# Interface mutations in a minibinder against a VOC family protein

The target was a VOC family protein from Bacillota.

Target sequence: MITPFIHFPGKCVEAIQLYERAFKVTDKQVMLFQEAPDNSGMTITSEMSNLVLHATLTICGTIFNMSDTVDTHDAGNMLGFNVMMDSEAEFYTAFDVLSKEGEVLQEIGPQFFSKLYAVLADSFGIRWQIILVLPYVD

Starting binder sequence: SEAADRLRLLDELMELMSGIDDREDQRELQQIIANVGQALRSRGIRDPDDIRSVAKEVVAEFGAR

The predicted pose of the binder on its target:
Amino acid sequence: MITPFIHFPGKCVEAIQLYERAFKVTDKQVMLFQEAPDNSGMTITSEMSNLVLHATLTICGTIFNMSDTVDTHDAGNMLGFNVMMDSEAEFYTAFDVLSKEGEVLQEIGPQFFSKLYAVLADSFGIRWQIILVLPYVD
Amino acid sequence: SEAADRLRLLDELMELMSGIDDREDQRELQQIIANVGQALRSRGIRDPDDIRSVAKEVVAEFGAR
């Protein structure tokens, strides 16, 4: 099993909230820096206390690990996530939520592999390909 | 037109996928085909005959797993 991880520049809580609006999210667990053990070897400043030390959440059936870090944060354009949407309503919800403060890289439209398809970079630069699942054929 | 060609190819893909009984296998195949479609698009391949040929090969290889 491979588990994707994403490091945010102090915006992990906001990112999690964005994904909860855009997608089906289950099994969310969040540990803030203020919840770290007293003997962790860290000096927790007031600015750090509400940052995410680690989080796990299942987005559309895939487990993601997320946290806040102080490193350089550059999503680039090589990696992205394919998300299979079970209904048109879910497709349009994800598109509307992610595109509001993100960038539309490929507009909504039919493709030879789906009736509805779009490509976005969200406001954090994470790339999402959202794909309407074809009807089940017996 | 290009849009009509896309819809015709989509209908053909759905017919090919109907030969796969498992719903999760159908979803996996659709994701693979979407990735192939983006690779073809990035290289400027838009001829429906070329797209069909690649899609059929991908479906055939998936079914041989």

All structures and binding effects described here were computed, and none was measured.

## Helices 2 and 3 at target Asp86 and Phe112

The first design combined R27F and I33K, and its predicted binding was, in a word, worse. In the starting binder, Arg27 formed a salt bridge with target Asp86, and Ile33 rested against target Phe112. The mutant could not be placed reliably on the target. Losing a charge pair or putting a charge beside an aromatic ring could each have been responsible. The starting design remained the running best.

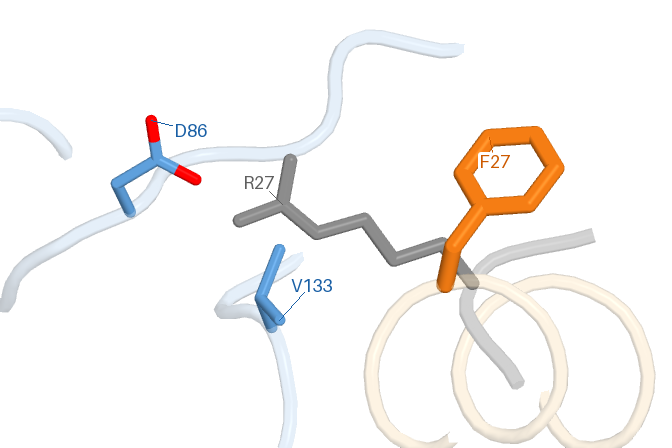
R27F overlaid on the earlier design's pose near target Asp86 and Val133, with the old side chain gray, the new one orange and target residues blue. Only one of the repeated predictions is pictured each time, with dashes for its possible hydrogen bonds; the text goes by what most predictions agree on, which may be fewer bonds.

I51L, in binder helix 3, left predicted binding about as it was. Both isomers lay against target Phe112, suggesting that this hydrophobic contact tolerated either branching pattern. Ile51 was retained.

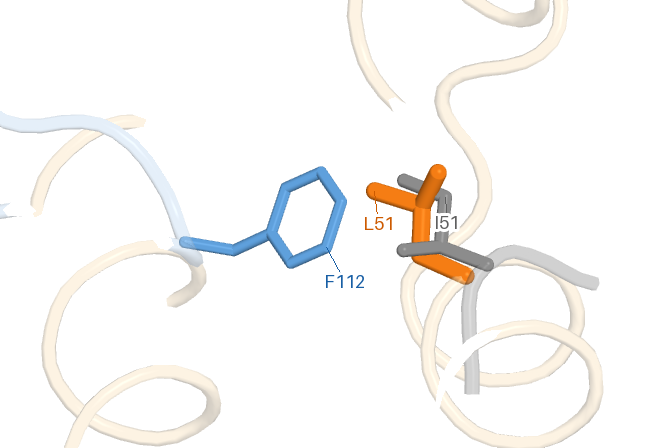
I51L beside target Phe112.

## The target loops around Pro110 and Tyr136

The next mutation was R6N, and the modelled hold on the target became tighter. In binder helix 1, Arg6 had hydrogen-bonded to the backbone of target Pro110 and touched Gln111. Asn6 kept both interactions and also settled against Pro110, so a neutral side chain may have suited this loop better. R6N was carried forward.

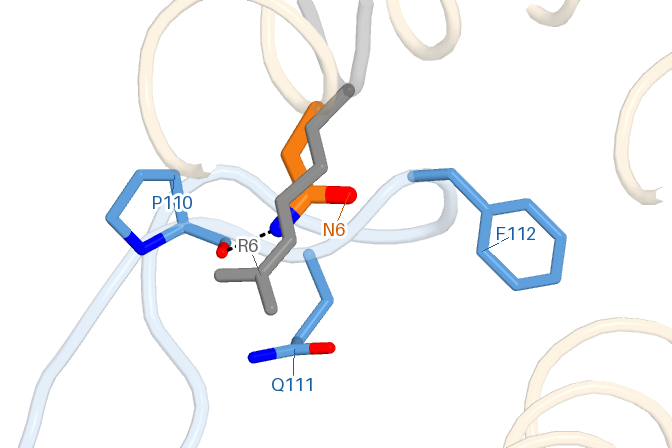
R6N with target Pro110, Gln111 and Phe112.

Introducing R23L produced no real shift in predicted binding. Arg23, early in binder helix 2, leaned on target Tyr136 in the running best, and leucine did the same. The contact apparently did not require a positive charge. The mutation was not kept.

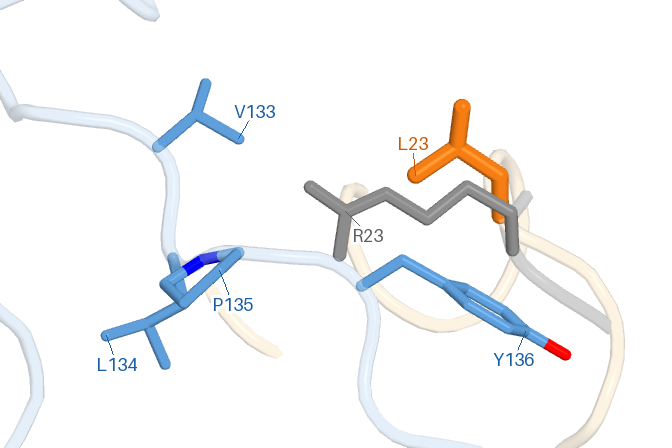
R23L near target Val133, Leu134, Pro135 and Tyr136.

## Helix 2 against the target strands

The verdict on Q31L with I33L was far better predicted binding. Binder Gln31 had contacted target Met84, whereas Leu31 reached both Met84 and Asn82 on the same strand. Binder Ile33 had touched target Phe112 and Phe113, while Leu33 touched only Phe112. Elsewhere, binder Ala3, Arg27 and Ala55 gained contacts with target Pro110, Met84 and Phe112, respectively.

A nonpolar partner plausibly suited the methionine, and leucine favors helices, but the contributions of the two mutations could not be separated. Both entered the running best.

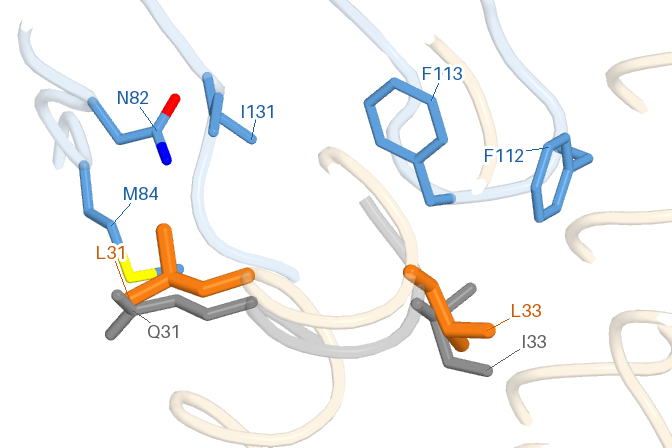
Q31L and I33L with target Asn82, Met84, Phe112, Phe113 and Ile131.

## The target's C-terminal tail

S18K and D21P, in binder helix 1 and the loop after it, together strengthened predicted binding. Ser18 had only grazed target Val137 and Asp138, while the longer Lys18 lay against Val137. Pro21 preserved the backbone hydrogen bond that Asp21 had made to target Tyr136. Binder Arg27 lost contact with target Met84 and Val133. Better coverage of the tail or a stiffer binder loop might explain the gain, and both mutations were carried forward.

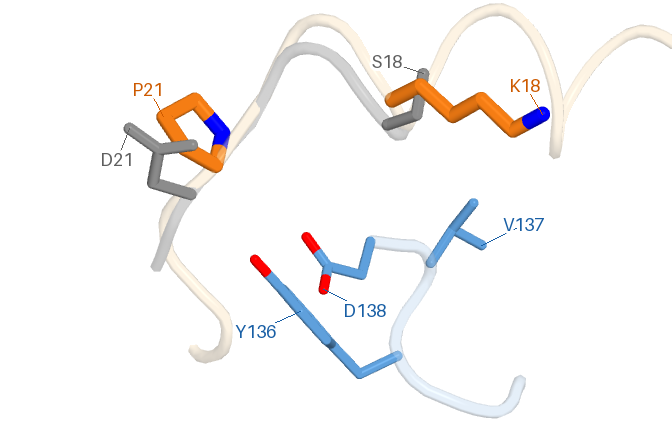
S18K and D21P beside target Tyr136, Val137 and Asp138.

## In and around the target's Pro110–Phe113 loop

With A34L, the modelled hold was neither tighter nor looser. Ala34 in binder helix 2 touched target Phe113, and leucine extended to Tyr117 and Ile131 as well. Binder Leu13, Lys18 and Arg27 also picked up contacts. The broader footprint brought no evident benefit, and Ala34 stayed.

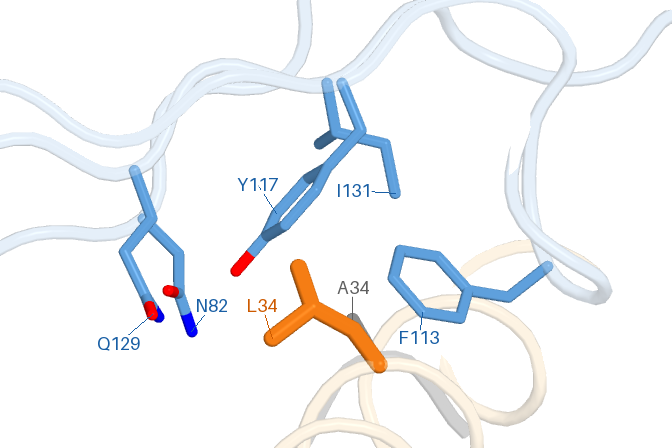
A34L among target Asn82, Phe113, Tyr117, Gln129 and Ile131.

Introducing N6D led to a decline in predicted binding. Binder Asp6 still touched target Gln111 but lost both the packing and the backbone hydrogen bond at Pro110, while binder Arg27 regained target Val133. Aspartate resembles asparagine in shape, but its negative charge may have been unfavorable near a backbone carbonyl, to which it cannot normally donate a hydrogen bond. Asn6 was retained.

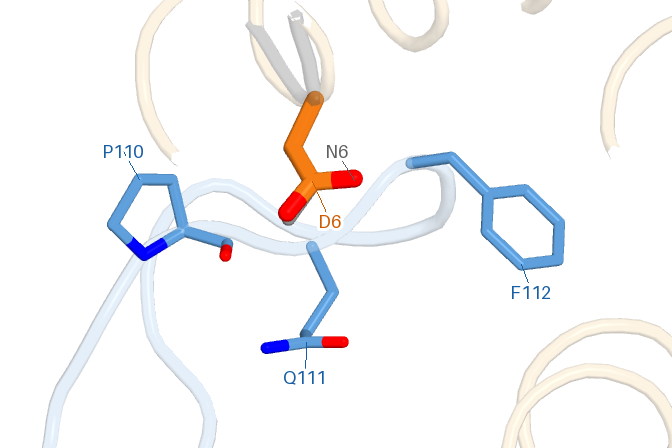
N6D with target Pro110, Gln111 and Phe112.

The predicted effect of R41Q was, in short, neutral. Arg41 in binder helix 2 both hydrogen-bonded to target Gln106 and lay along it. Glutamine kept only the hydrogen bond, and binder Met17 lost contact with target Leu134. A polar partner for Gln106 appeared to be sufficient, and the running best was unchanged.

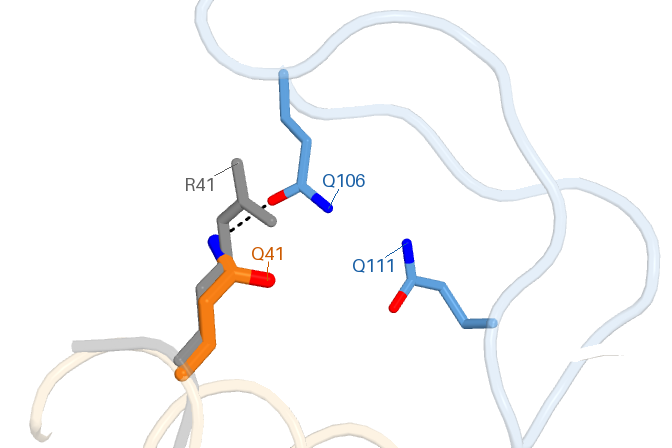
R41Q near target Gln106 and Gln111.

L9Y and R23F, in binder helices 1 and 2, together greatly weakened predicted binding. Leu9 had sat against target Phe112, which Tyr9 scarcely reached. Phe23 kept the arginine's contact with target Tyr136 and added Val133. Binder Arg27 lost its salt bridge to target Asp86, although it gained target Val133 and binder Leu33 gained target Phe113.

The poorer fit at Phe112 and the broken salt bridge were both plausible causes, but neither mutation was tested alone. The pair was discarded.

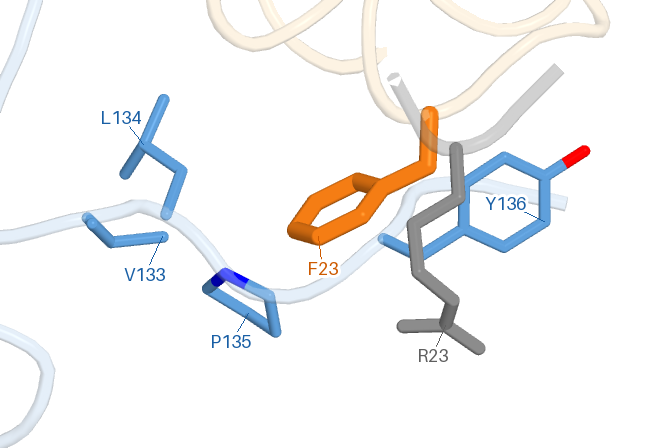
R23F near target Val133, Leu134, Pro135 and Tyr136.

The next mutation was N6Y, and the computed hold stayed about the same. Binder Tyr6 lacked the asparagine's hydrogen bond to target Pro110 but covered Pro110, Gln111 and Phe112. The added aromatic contact may have compensated for that bond. Both uncharged residues tried here thus fared well despite their different sizes. Asn6 remained in the running best.

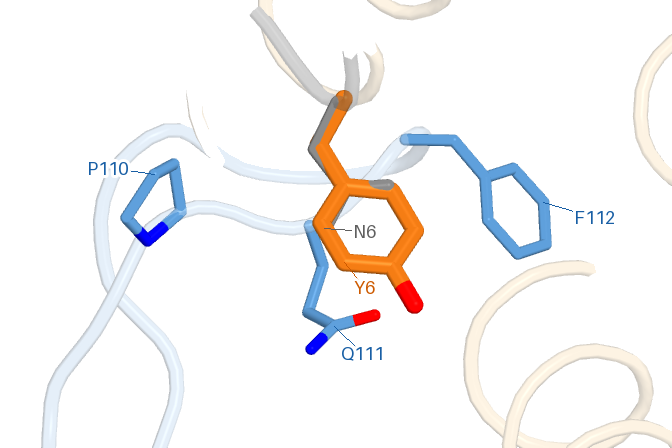
N6Y with target Pro110, Gln111 and Phe112.

Introducing A55T gave an improvement in predicted binding. Ala55 in binder helix 3 had rested on target Phe112, whereas threonine only brushed it, and binder Arg27 gained a contact with target Val133. These contacts did not readily explain the result. A55T was carried forward.

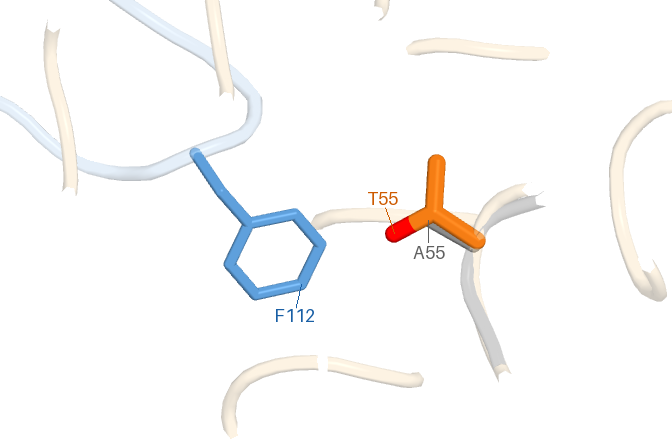
A55T beside target Phe112.

## The margins of the interface

D22S with A39S was best summarized as neutral for predicted binding. Binder loop residue 22 made only glancing contact with target Tyr136 as either aspartate or serine. Residue 39 in helix 2 had no persistent target contact before or after. Both were probably too peripheral for these changes to matter, and neither mutation was kept.

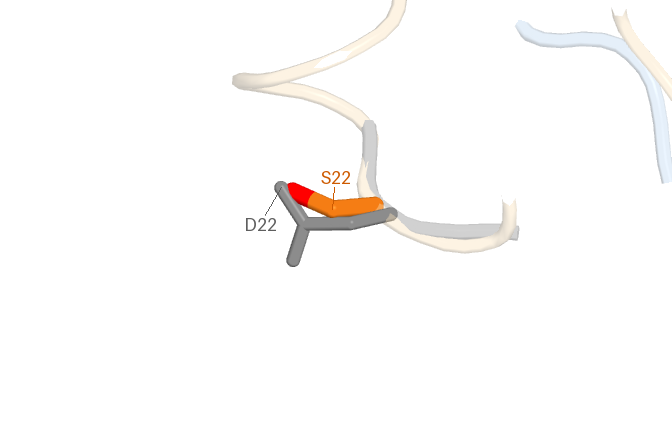
D22S, with no target residue near enough to be drawn.

## Target Phe112, Phe113 and the adjoining strands

L9M and A34F, in binder helices 1 and 2, together sharply weakened predicted binding. Met9 preserved the leucine's contact with target Phe112. Phe34 reached beyond target Phe113 to Asn82, Tyr117, Gln129 and Ile131. Meanwhile, binder Leu13 lost target Phe113, binder Leu31 lost target Asn82, and binder Gln38 lost its hydrogen bond to target Gln106.

The rigid ring may have displaced its neighbors at a site that had accommodated leucine, although a cost from L9M could not be excluded. Neither mutation was kept.

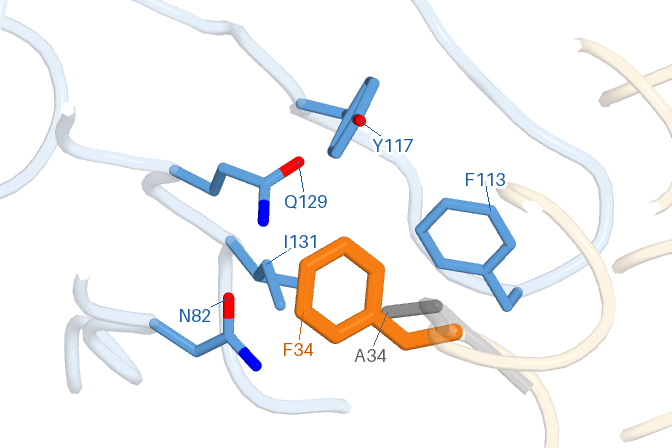
A34F among target Asn82, Phe113, Tyr117, Gln129 and Ile131.

## Target Tyr136–Asp138 and Phe113

With K18R, the modelled hold neither tightened nor loosened. Binder Arg18 kept the lysine's contact with target Val137 and added a hydrogen bond to the backbone of Asp138, while binder Met17 also reached Val137. The two long, basic side chains seemed interchangeable here, and Lys18 stayed.

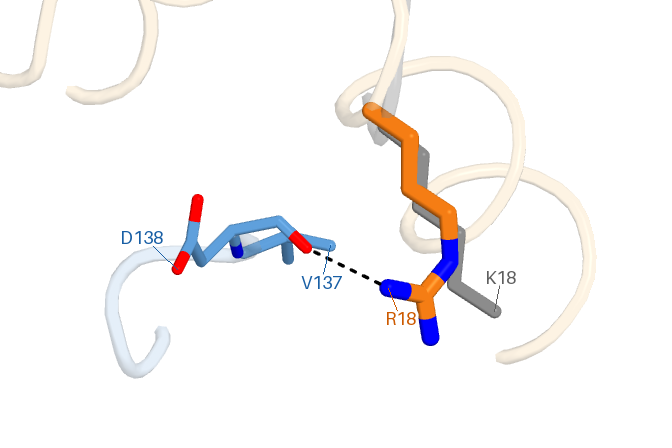
K18R beside target Val137 and Asp138.

Introducing A34S brought no appreciable change in predicted binding. Serine touched target Phe113 as the binder's alanine had, suggesting that there was room for a small hydroxyl group but no advantage in it. Ala34 was retained.

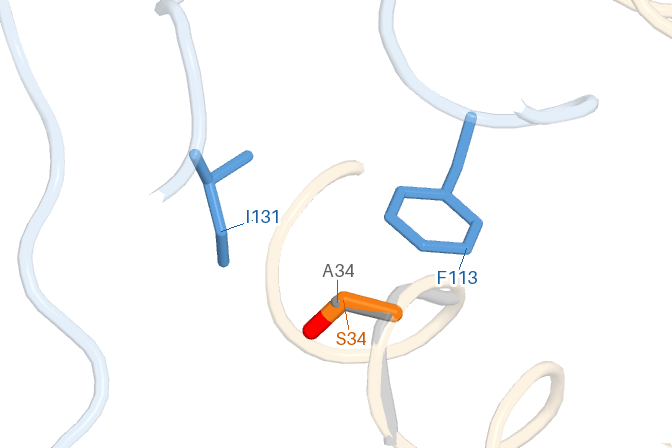
A34S with target Phe113 and Ile131.

For P21V with R23V, predicted binding was, in a word, worse. Binder Val21 kept the backbone hydrogen bond to target Tyr136, and binder Val23 still touched that tyrosine, but binder Met17 lost target Leu134. The loop may have missed the rigidity of proline, or the β-branched valine may have suited helix 2 less well than arginine or leucine did. Neither mutation was adopted.

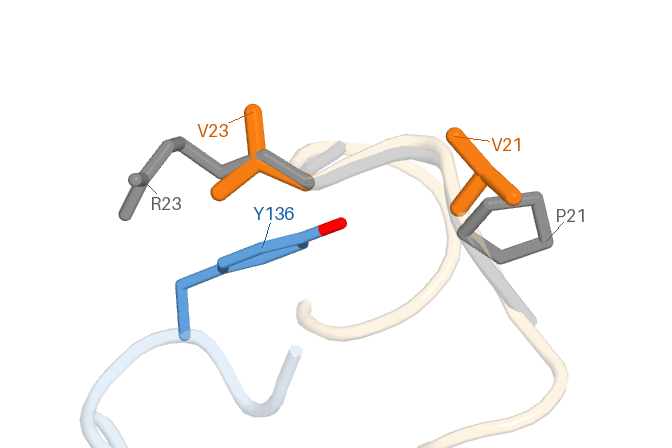
P21V and R23V beside target Tyr136.

## The interface as a whole

The best design overall carried R6N, S18K, D21P, Q31L, I33L and A55T. Its predicted binding was far better than that of the start, and its interface was modelled with confidence.

Final binder sequence: SEAADNLRLLDELMELMKGIPDREDQRELQLILANVGQALRSRGIRDPDDIRSVTKEVVAEFGAR

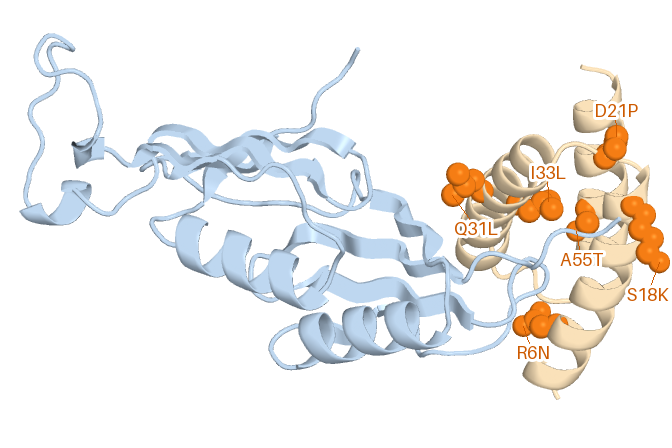
The final complex, with the target pale blue, the binder pale orange and side chains that differ from the start as orange spheres.

The predictions favored a largely aliphatic surface around target Phe112 and Phe113, supplied by binder Leu9, Leu10, Leu13, Leu33, Ala34 and Ile51, with binder Leu31 covering target Asn82 and Met84. They favored an uncharged residue at binder position 6, either asparagine or tyrosine, and threonine over alanine at position 55. Along the target's tail, they favored lysine or arginine at binder position 18 combined with Pro21, while binder Met14 and Met17 covered target Leu134.

The best model also kept a polar network. Binder Arg27 paired with target Asp86, binder Gln38 and Arg41 hydrogen-bonded to target Gln106, and binder Gln26 and Gln30, which were never varied, bonded to the target backbone.

The predictions argued against arginine or aspartate at binder position 6. Less certainly, because the evidence came from paired mutations, they disfavored phenylalanine at positions 23, 27 and 34, lysine at 33, valine at 21 and 23, and tyrosine or methionine in place of Leu9. Extra contacts alone were often not rewarded, and the favored designs preserved both the salt bridge and the packing around the target's Phe112 and Phe113.